# A nanobody against an ArsR family regulator

The starting design is a nanobody that sits against helices and strands of its target, an ArsR family DNA-binding transcriptional regulator from the PVC group.

Target sequence: MKADIAMIDTPKCLNTSKVARLKKGLEADAFVDIAKIYKALSHPSRLQVLYLLGLEPCCVCDLSHVMGIPVPTASQYLRILRKAGLVEFEKDGKFIIYSLTLTARSLGDLGKVNGI

Starting nanobody: QVQLQESGGGLVQAGGSLRLSCAASGSISSIIFMGWYRQAPGKEREFVAGIYEGDYTYYADSVKGRFTISRDNAKNTVYLQMNSLKPEDTAVYYCAVDLPGDYDSDDDDPDDYLYWGQGTQVTVSS

Modelled complex:
């Protein structure tokens, strides 16, 4: 038996079947992805980007002008949201148009973010 | 695996010019952003110029009209032509790139998800 808590002997009173069931629940990689989402959401301006993209797809310039922020800042927000799986993009000629992923839209429904 | 090779830095007198280049190599399918940042001693790293996919370019106000960014898509290389250099342009210049797909780094919690070059020193003497 390999345990990440490689230390003292554990008491024999441990419920080994409960421990086995719970360990299987931790084998999924979903926690890393979920943590990335919550990290991306914990920023007021990135929430504003999500809100705006929920209304209409936008290029980085649209977001920069609407929010009154430099293009590199808007680009950084979009990149963080994209890497968290909340934003996707599509090439339209030489431009990149950003929109919400299904994941991001589902979060709005669950959290009632739009009601703020 | 992405590798960034920077070149072109050096010492130059005020009013002079330098051309930086940054070649990206490795498993590259498409590039969303390539650009340059700089960090002067005692200051925070700041954006200088960037190119998004295609020819969309942006410049920091401090370099507009003096610096020109361009790229060679066949070589996955970005260039920064720096003209009319001033002593305040003295800094380490870093190449940065944004790629589609998963971020491939040992950093478990990256701040920006950019891939960074090693930096090249630019020194402008008065």
């Amino acid at each position: 038996m390999k345990a990440d808590i490689a230390m003292i002997d554990t008491p024999k009173c441990l419920n080994t079947s409960k421990v086995a069931r719970l360990k299987k629940g931790l084998e999924a990689d979903a926690f890393v992805d979920i943590a990335k989402i919550y990290k991306a959401l914990s920023h007021p301006s990135r929430l504003q980007v999500l809100y705006l993209l929920g209304l209409e797809p936008c290029c980085v310039c649209d977001l920069s002008h609407v929010m009154g922020i430099p293009v590199p800042t808007a680009s950084q927000y979009l990149r963080i949201l994209r890497k968290a799986g909340l934003v996707e993009f599509e090439k339209d000629g030489k431009f990149i148009i950003y929109s919400l992923t299904l994941t991001a839209r589902s979060l709005g429904d669950l959290g009632k973010v739009n009601g703020i | 695996q992405v590798q960034l090779q920077e070149s072109g830095g050096g010492l130059v007198q005020a009013g002079g010019s330098l051309r930086l280049s940054c070649a990206a190599s490795g498993s590259i399918s498409s590039i969303i952003f390539m650009g340059w940042y700089r960090q002067a001693p005692g200051k925070e790293r700041e954006f200088v110029a960037g190119i998004y996919e295609g020819d969309y370019t942006y410049y920091a106000d401090s370099v507009k009209g003096r610096f020109t960014i361009s790229r060679d898509n066949a070589k996955n290389t970005v260039y920064l032509q720096m003209n009319s250099l001033k002593p305040e342009d003295t800094a380490v210049y870093y190449c940065a790139v944004d790629l589609p797909g998963d971020y491939d780094s040992d950093d478990d919690d990256p701040d920006d998800y950019l891939y960074w070059g090693q930096g090249t020193q630019v020194t402008v003497s008065s």

All structures and binding effects here are predicted, and none is an experimental finding. Numbering runs sequentially along each chain rather than following an antibody scheme.

The binder's CDR2 tyrosines and framework Phe47 cover a patch formed by target Cys61, Val71, Pro72 and Ser75. Binder Ile32 and Glu53 reach the target's strands at Phe89, Lys91 and Ile96. The acidic CDR3 faces the target's basic Lys39, Arg79, Arg82 and Lys83. Each mutant is made from and compared with the working design, the best so far, and its substitutions are dropped unless stated otherwise.

## The helical face and its margins

Tyr103Gly/Asp112Tyr changes two CDR3 residues. Tyr103 grazes target Lys83, while Asp112 rests on target Gln76 and shares a backbone hydrogen bond with Arg79. The predicted effect is negative. No reliable pose emerges, so a cost from added flexibility or lost negative charge is only a conjecture.

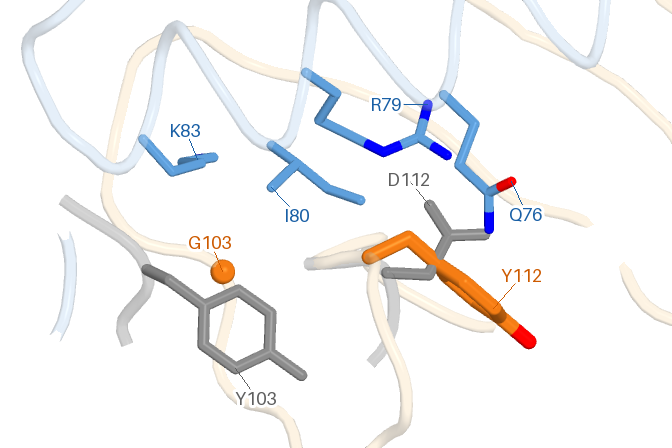
Asp112Tyr and Tyr103Gly near target Gln76, Arg79 and Lys83, with old side chains gray, new ones orange and target residues blue. These views use one predicted model apiece and draw its polar contacts as dashes; the text goes by what most predictions agree on, which may be fewer bonds.

Ile32Val/Tyr52Leu alters the binder's contacts with target Phe89, through Ile32, and with Val71 and Ser75, through Tyr52. Predicted affinity decreases sharply. The binder cannot be placed with confidence, perhaps because two smaller side chains loosen two patches at once.

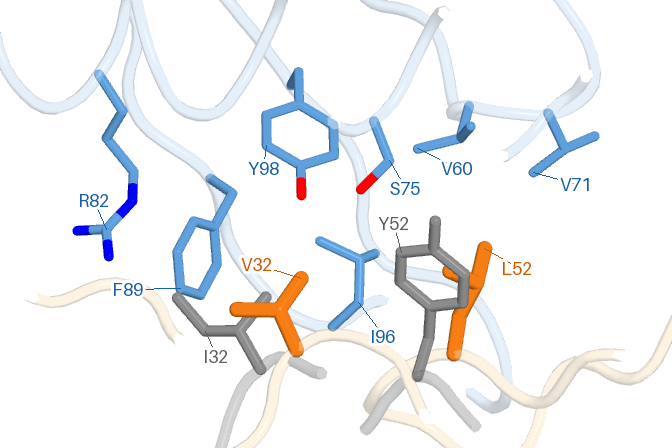
Tyr52Leu and Ile32Val with target Val71, Ser75 and Phe89.

In Leu99His/Asp111Asn, the original leucine has a backbone hydrogen bond to target Lys83, and the aspartate brushes target Gln76 and Ile80. This mutant comes out behind in the prediction. Its pose is uncertain, leaving no contacts to explain why.

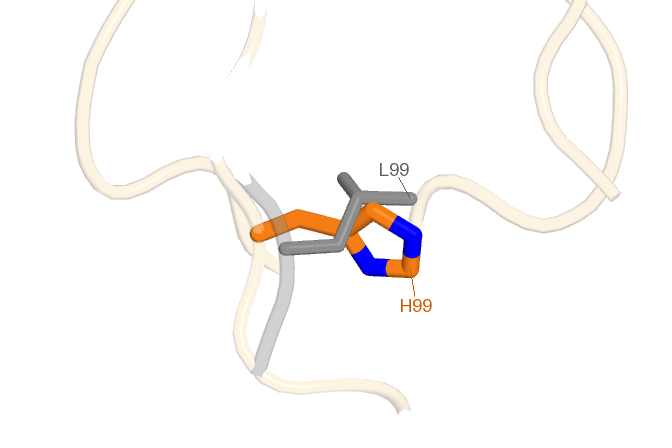
Leu99His, with no target residue near enough to draw.

Tyr58His/Asp109Gly replaces a ring lying on target Val71 and an acid paired with target Lys39. The modelled interaction gets weaker. His58 lies on target Pro72, which binder Phe47 leaves, and Gly109 has no lasting partner. Binder Glu53 gains a hydrogen bond to target Tyr98 but loses its salt bridge to Lys91. The lost charge pairing may outweigh the gains.

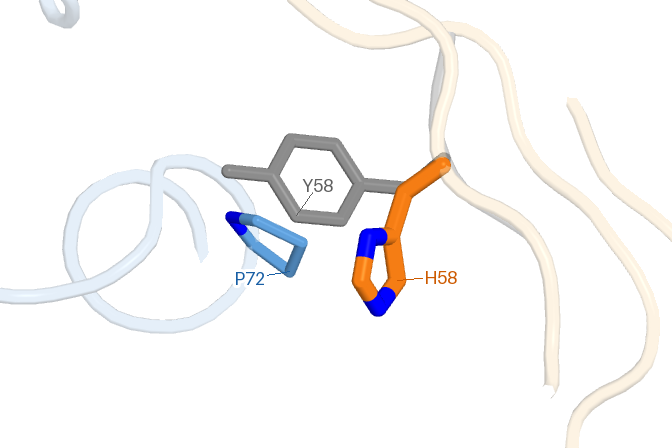
Tyr58His beside target Pro72, with the old binder laid onto the new pose.

Tyr52Phe/Leu99Asp revisits the ring on target Val71 and Ser75 and the backbone link to target Lys83. Predicted affinity is essentially unchanged. Phe52 keeps both partners and adds Pro72, suggesting that the hydroxyl is dispensable here. Asp99 only skims Lys83, and binder Glu53 again loses its salt bridge, so that loss alone need not be costly.

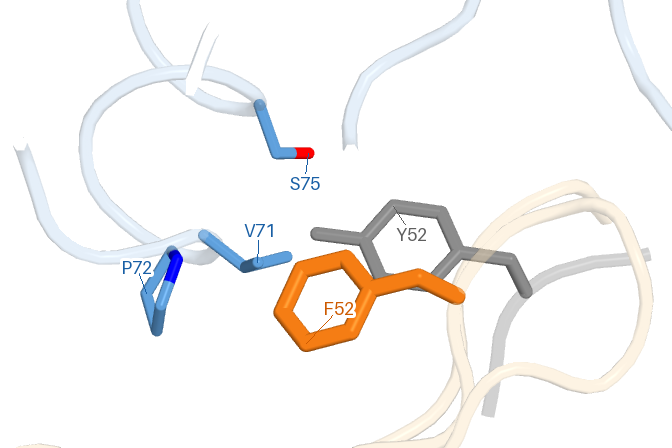
Tyr52Phe with target Val71, Pro72 and Ser75.

Tyr58Met/Leu114Gln exchanges side chains that lean on target Val71 and Arg79, respectively. The pair is expected to hurt greatly, and yields no dependable pose. Arginine has a hydrocarbon stem beneath its charged tip, which may suit leucine better than polar glutamine, though losing the ring at 58 could matter as much.

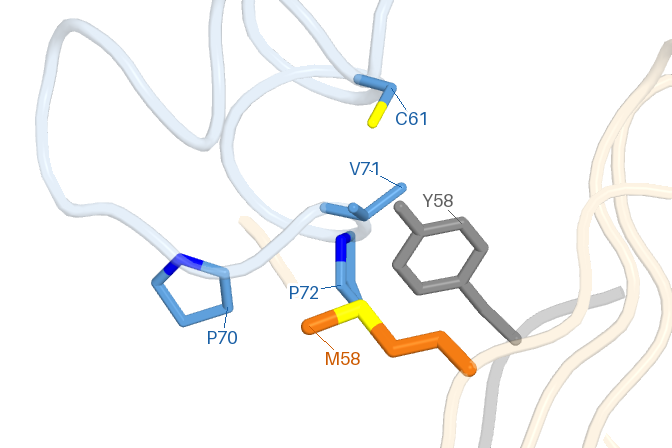
Tyr58Met among target Cys61, Pro70, Val71 and Pro72.

Phe33Tyr/Tyr56Phe adds a hydroxyl to Phe33, which has no steady contact, and removes one from Tyr56, which covers target Cys61. Predicted affinity decreases. Phe56 stays on Cys61, and Tyr33 just reaches target Arg79. CDR3 gains some contacts, but its Asp109 loses target Lys39 and its Asp112 loses Gln76 and Arg79. Extra bulk at 33 may be unsettling that loop.

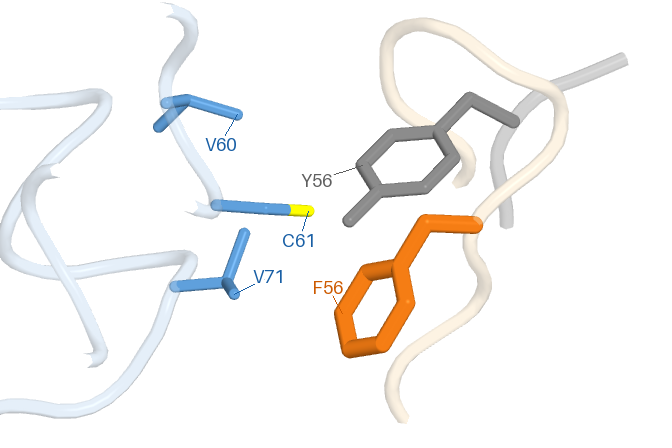
Tyr56Phe next to target Val60, Cys61 and Val71.

Gly54Tyr/Asp112Thr changes a glycine lightly touching target Lys94 and the aspartate at target Gln76 and Arg79. The predicted effect is strongly negative, with no trustworthy pose. Glycine allows tight turns and close approaches that tyrosine may not. However, both mutants that replace Asp112 lack a clear pose, so the acid could also matter.

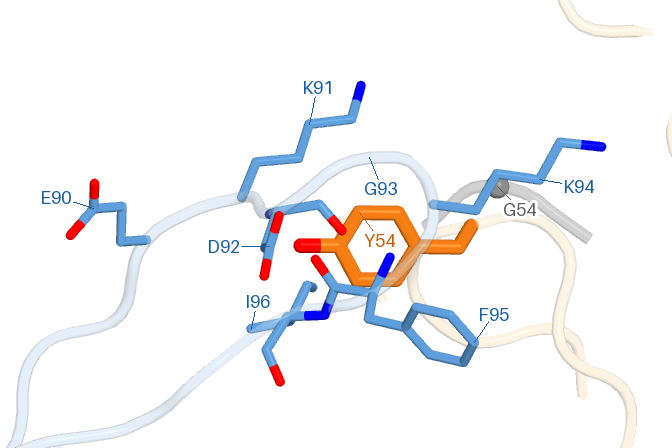
Gly54Tyr near target Gly93, Lys94 and Phe95, with the mutant laid onto the earlier design's pose.

## The strands and the neighbouring patch

In Ser30Ile/Glu53Asp, the serine starts without a stable partner, while the glutamate lies against target Lys91 and Ile96 and forms a salt bridge with the lysine. The mutant comes out ahead in the prediction, and both substitutions enter the working design.

Ile30 now nestles against target Phe89, Lys91 and Ile96. Asp53 contacts target Phe95 and Ile96 and hydrogen-bonds to the Ile96 backbone. Plausibly, the isoleucine buries an exposed nonpolar surface while the shorter acid fits the strand edge. Together they seem to outweigh the lost salt bridge and the lost backbone bonds from binder Leu99 and Gly101 to target Lys83.

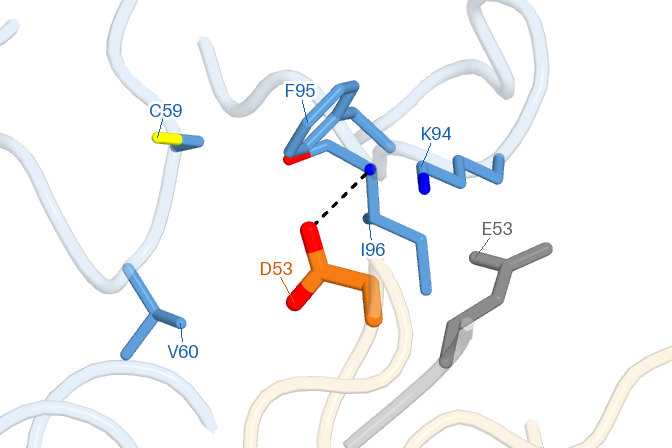
Glu53Asp with target Lys94, Phe95 and Ile96, the old binder laid onto the new pose.

Tyr58Ile/Asp102Glu acts on a tyrosine now spanning target Pro70 and Pro72 and an aspartate with no regular contact. The modelled interaction weakens. Ile58 reaches only Pro72, and Glu102 remains unengaged. Binder Phe47 and Tyr56 also lose target Pro72 and Cys61, respectively, so the broad ring at 58 may support its neighbours.

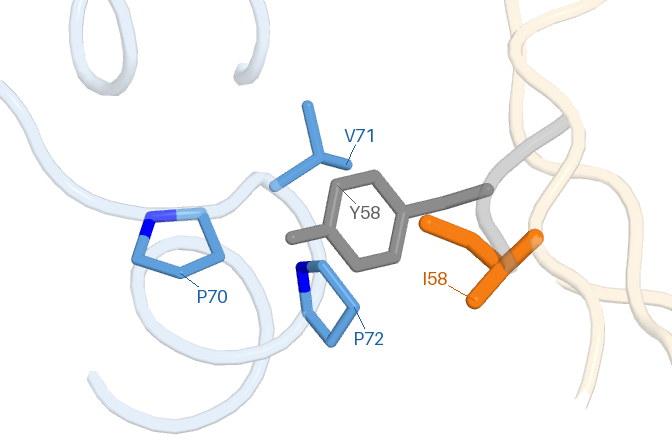
Tyr58Ile facing target Pro70, Val71 and Pro72.

Ile30Met/Tyr52Leu swaps the isoleucine on the target's strands and the tyrosine over target Val71, Pro72 and Ser75. This combination is expected to hurt. Met30 keeps the same partners, whereas Leu52 retains only Ser75. Reduced coverage at 52 is the likelier cause, although methionine's flexibility could contribute.

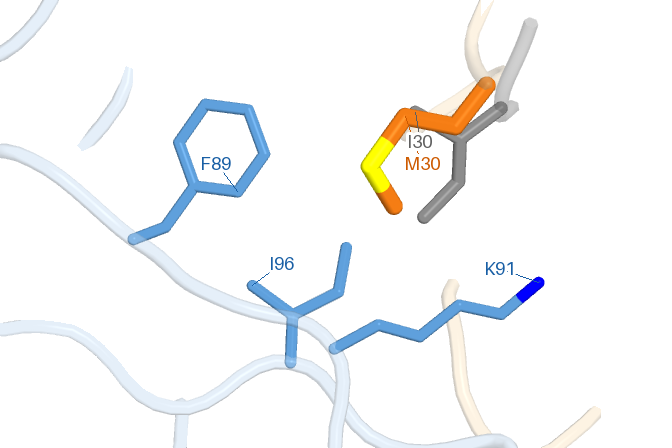
Ile30Met against target Phe89, Lys91 and Ile96.

Asp53Leu/Pro110Ile replaces the acid bonded to the target's Ile96 backbone and a proline resting on target Gln76 and Ile80. The predicted effect is negative. Leu53 touches target Lys91 and Ile96, but its side chain cannot hydrogen-bond, and binder Ile30 loses its strand contacts, suggesting competition for the same surface. Ile110 merely grazes target Lys39.

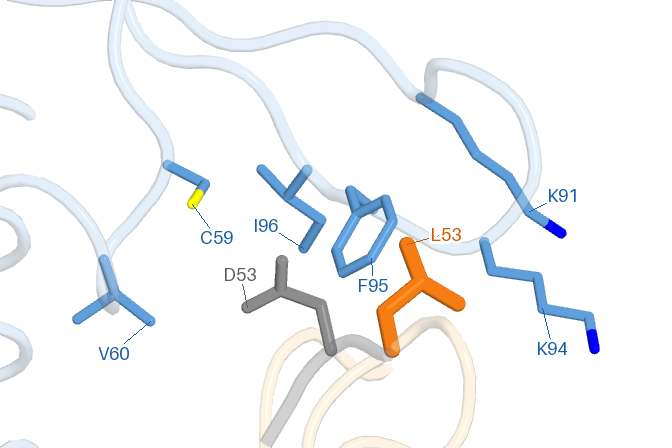
Asp53Leu alongside target Lys91, Phe95 and Ile96.

## Around Arg79 and Val71

Tyr103Leu/Leu114Ala shrinks the side chains lying on target Lys83 and Arg79, respectively. Predicted affinity falls. Neither replacement holds a steady contact, and binder Asp98 loses its salt bridge to Arg79, although new hydrogen bonds form elsewhere in CDR3. Leu114 may help position the arginine for that bridge.

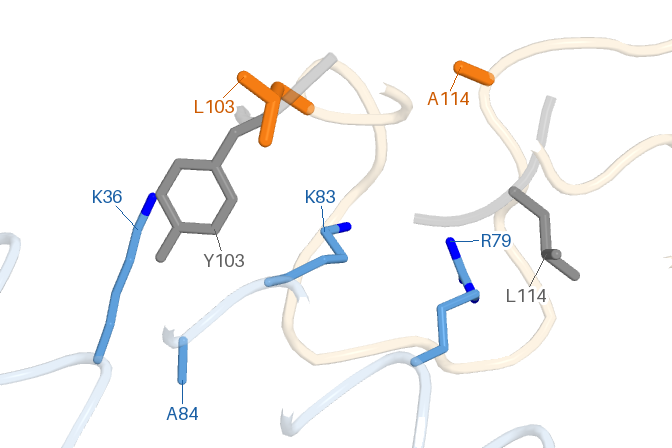
Tyr103Leu and Leu114Ala with target Arg79 and Lys83.

Phe33Ala/Asp107Ser changes two residues with no persistent target contact. The modelled interaction gets stronger, and both are carried forward. Ala33 only brushes target Ser75, as Ser107 does Lys39. Elsewhere, binder Leu99 and Pro110 gain backbone hydrogen bonds to target Lys83 and Arg79, and binder Asp106 meets target Lys36. The benefit looks indirect: less bulk at 33, or less repulsion within the acidic loop, may let CDR3 settle.

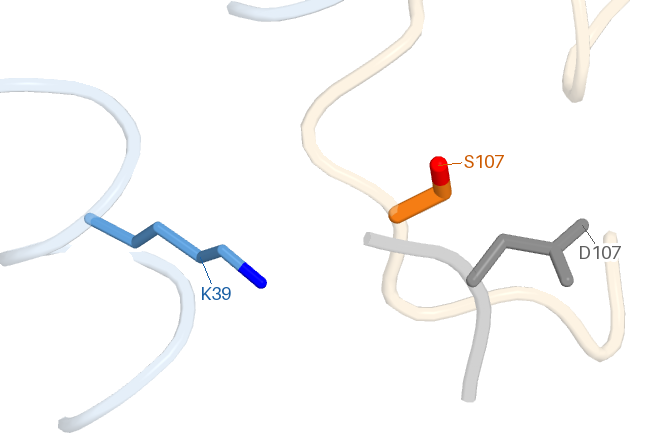
Asp107Ser beside target Lys39.

Tyr56Leu/Tyr113Gly removes two rings, the first on target Cys61 and Val71 and the second on target Arg79 and Lys83. Predicted affinity increases, and the working design takes both substitutions. Leu56 keeps its partners, so this contact appears not to need an aromatic group. Gly113 hardly reaches Arg79, but binder Tyr103 gains a hydrogen bond to target Arg82, and binder Tyr58 adds Val71. The smaller residues may give others room to fit, though neither can be credited alone.

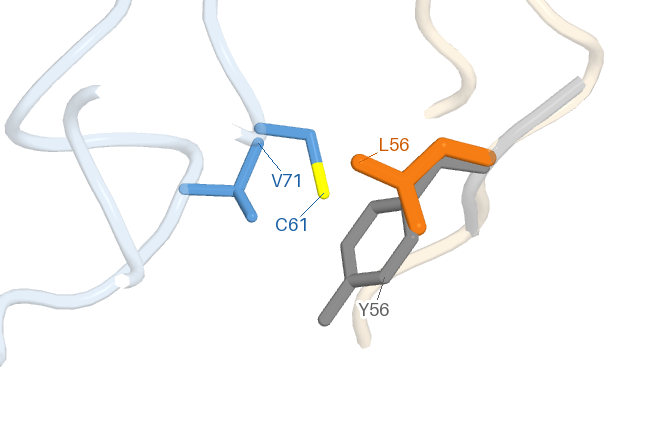
Tyr56Leu with target Cys61 and Val71.

Tyr52Phe/Pro100Phe puts phenylalanine in place of the tyrosine on target Val71, Pro72 and Ser75 and the proline on target Phe89. The mutant comes out far behind in the prediction. Both positions keep their partners, and only the contact between binder Ile30 and target Ile96 disappears, which hardly explains so large a drop. Since Tyr52Phe is tolerated in an earlier pairing, suspicion falls on losing proline's backbone constraint.

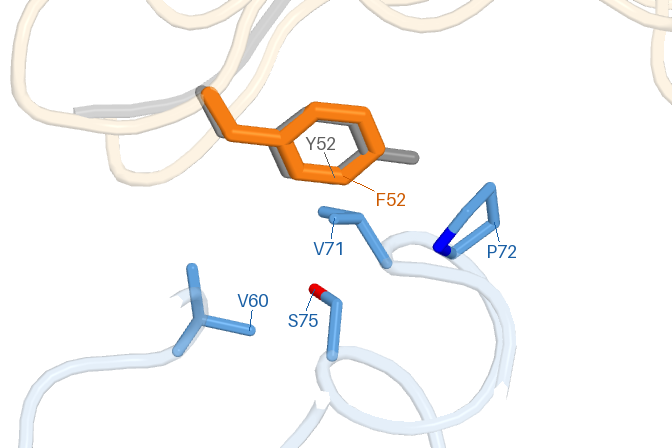
Tyr52Phe among target Val60, Val71, Pro72 and Ser75.

Asp98Lys/Ser105Leu reverses a charge paired with target Arg79 and Arg82 and replaces a serine that has a backbone hydrogen bond to target Lys83. The modelled interaction becomes much weaker, and no convincing pose is found. Repulsion between the new lysine and the arginines is a likely cause, although the leucine's share is unknown.

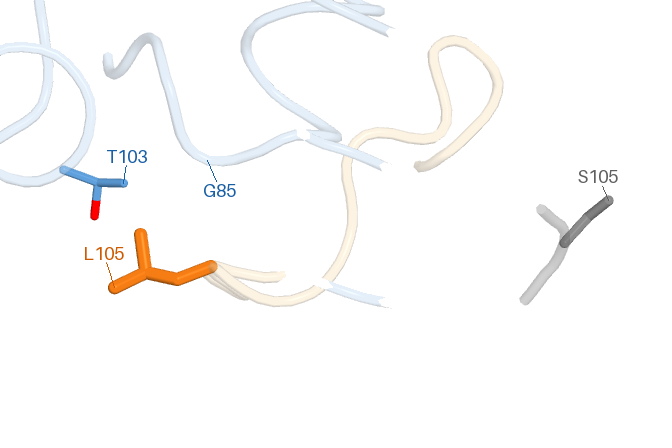
Ser105Leu near target Gly85 and Thr103, with the mutant laid onto the earlier design's pose.

Tyr52Leu/Gly113Ser changes the ring over target Val71, Pro72 and Ser75 and the glycine skimming target Arg79. Predicted affinity decreases steeply. Ser113 gains a hydrogen bond to Arg79 and binder Asp111 a salt bridge, yet Leu52 holds only Val71, and binder Tyr58 leaves target Pro70. New polar contacts apparently do not make up for lost ring packing.

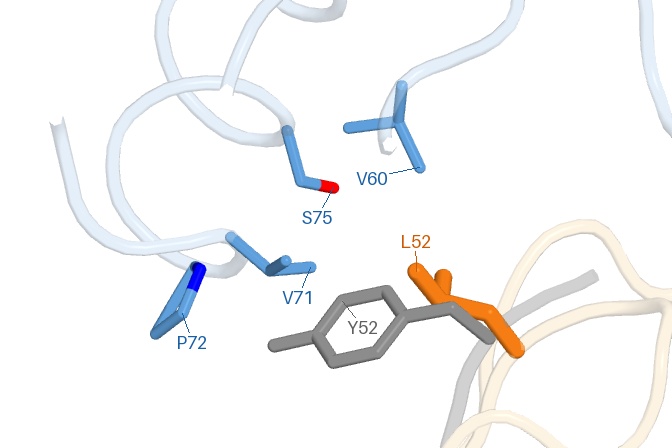
Tyr52Leu with target Val60, Val71, Pro72 and Ser75.

## The whole interface

The best design carries Ser30Ile/Phe33Ala/Glu53Asp/Tyr56Leu/Asp107Ser/Tyr113Gly. It comes out far ahead of the start in the prediction, with a confidently modelled interface.

Final sequence: QVQLQESGGGLVQAGGSLRLSCAASGSISIIIAMGWYRQAPGKEREFVAGIYDGDLTYYADSVKGRFTISRDNAKNTVYLQMNSLKPEDTAVYYCAVDLPGDYDSDSDDPDDGLYWGQGTQVTVSS

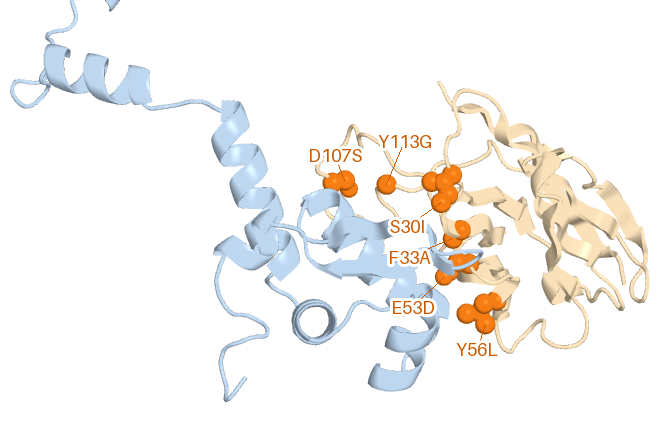
The final complex, with the target pale blue, the binder pale orange and side chains that differ from the start as orange spheres.

On the target's strands, the predictions favor branched nonpolar side chains at binder positions 30 and 32, covering target Phe89 and Ile96, with binder Pro100 also against Phe89. They favor a short acid at 53 and glycine at 54, both hydrogen-bonded to the target's backbone.

Over target Pro70, Val71, Pro72 and Ser75, they favor an aromatic ring at binder position 52 and tyrosine at 58, alongside Phe47. Leucine suffices at 56. On the basic face, they favor an acid at binder position 98 to pair with target Arg79 and Arg82, supported by binder Leu114 and Tyr103, while binder Asp108 pairs with target Lys39. Binder positions 33 and 113 can be small.

Because the substitutions come in pairs, individual preferences remain inferences. Within that limit, the predictions argue against leucine at 52 or 53, bulky replacements for Gly54 or Pro100, giving up Tyr58, Asp112 or Leu114, and a positive charge at binder position 98.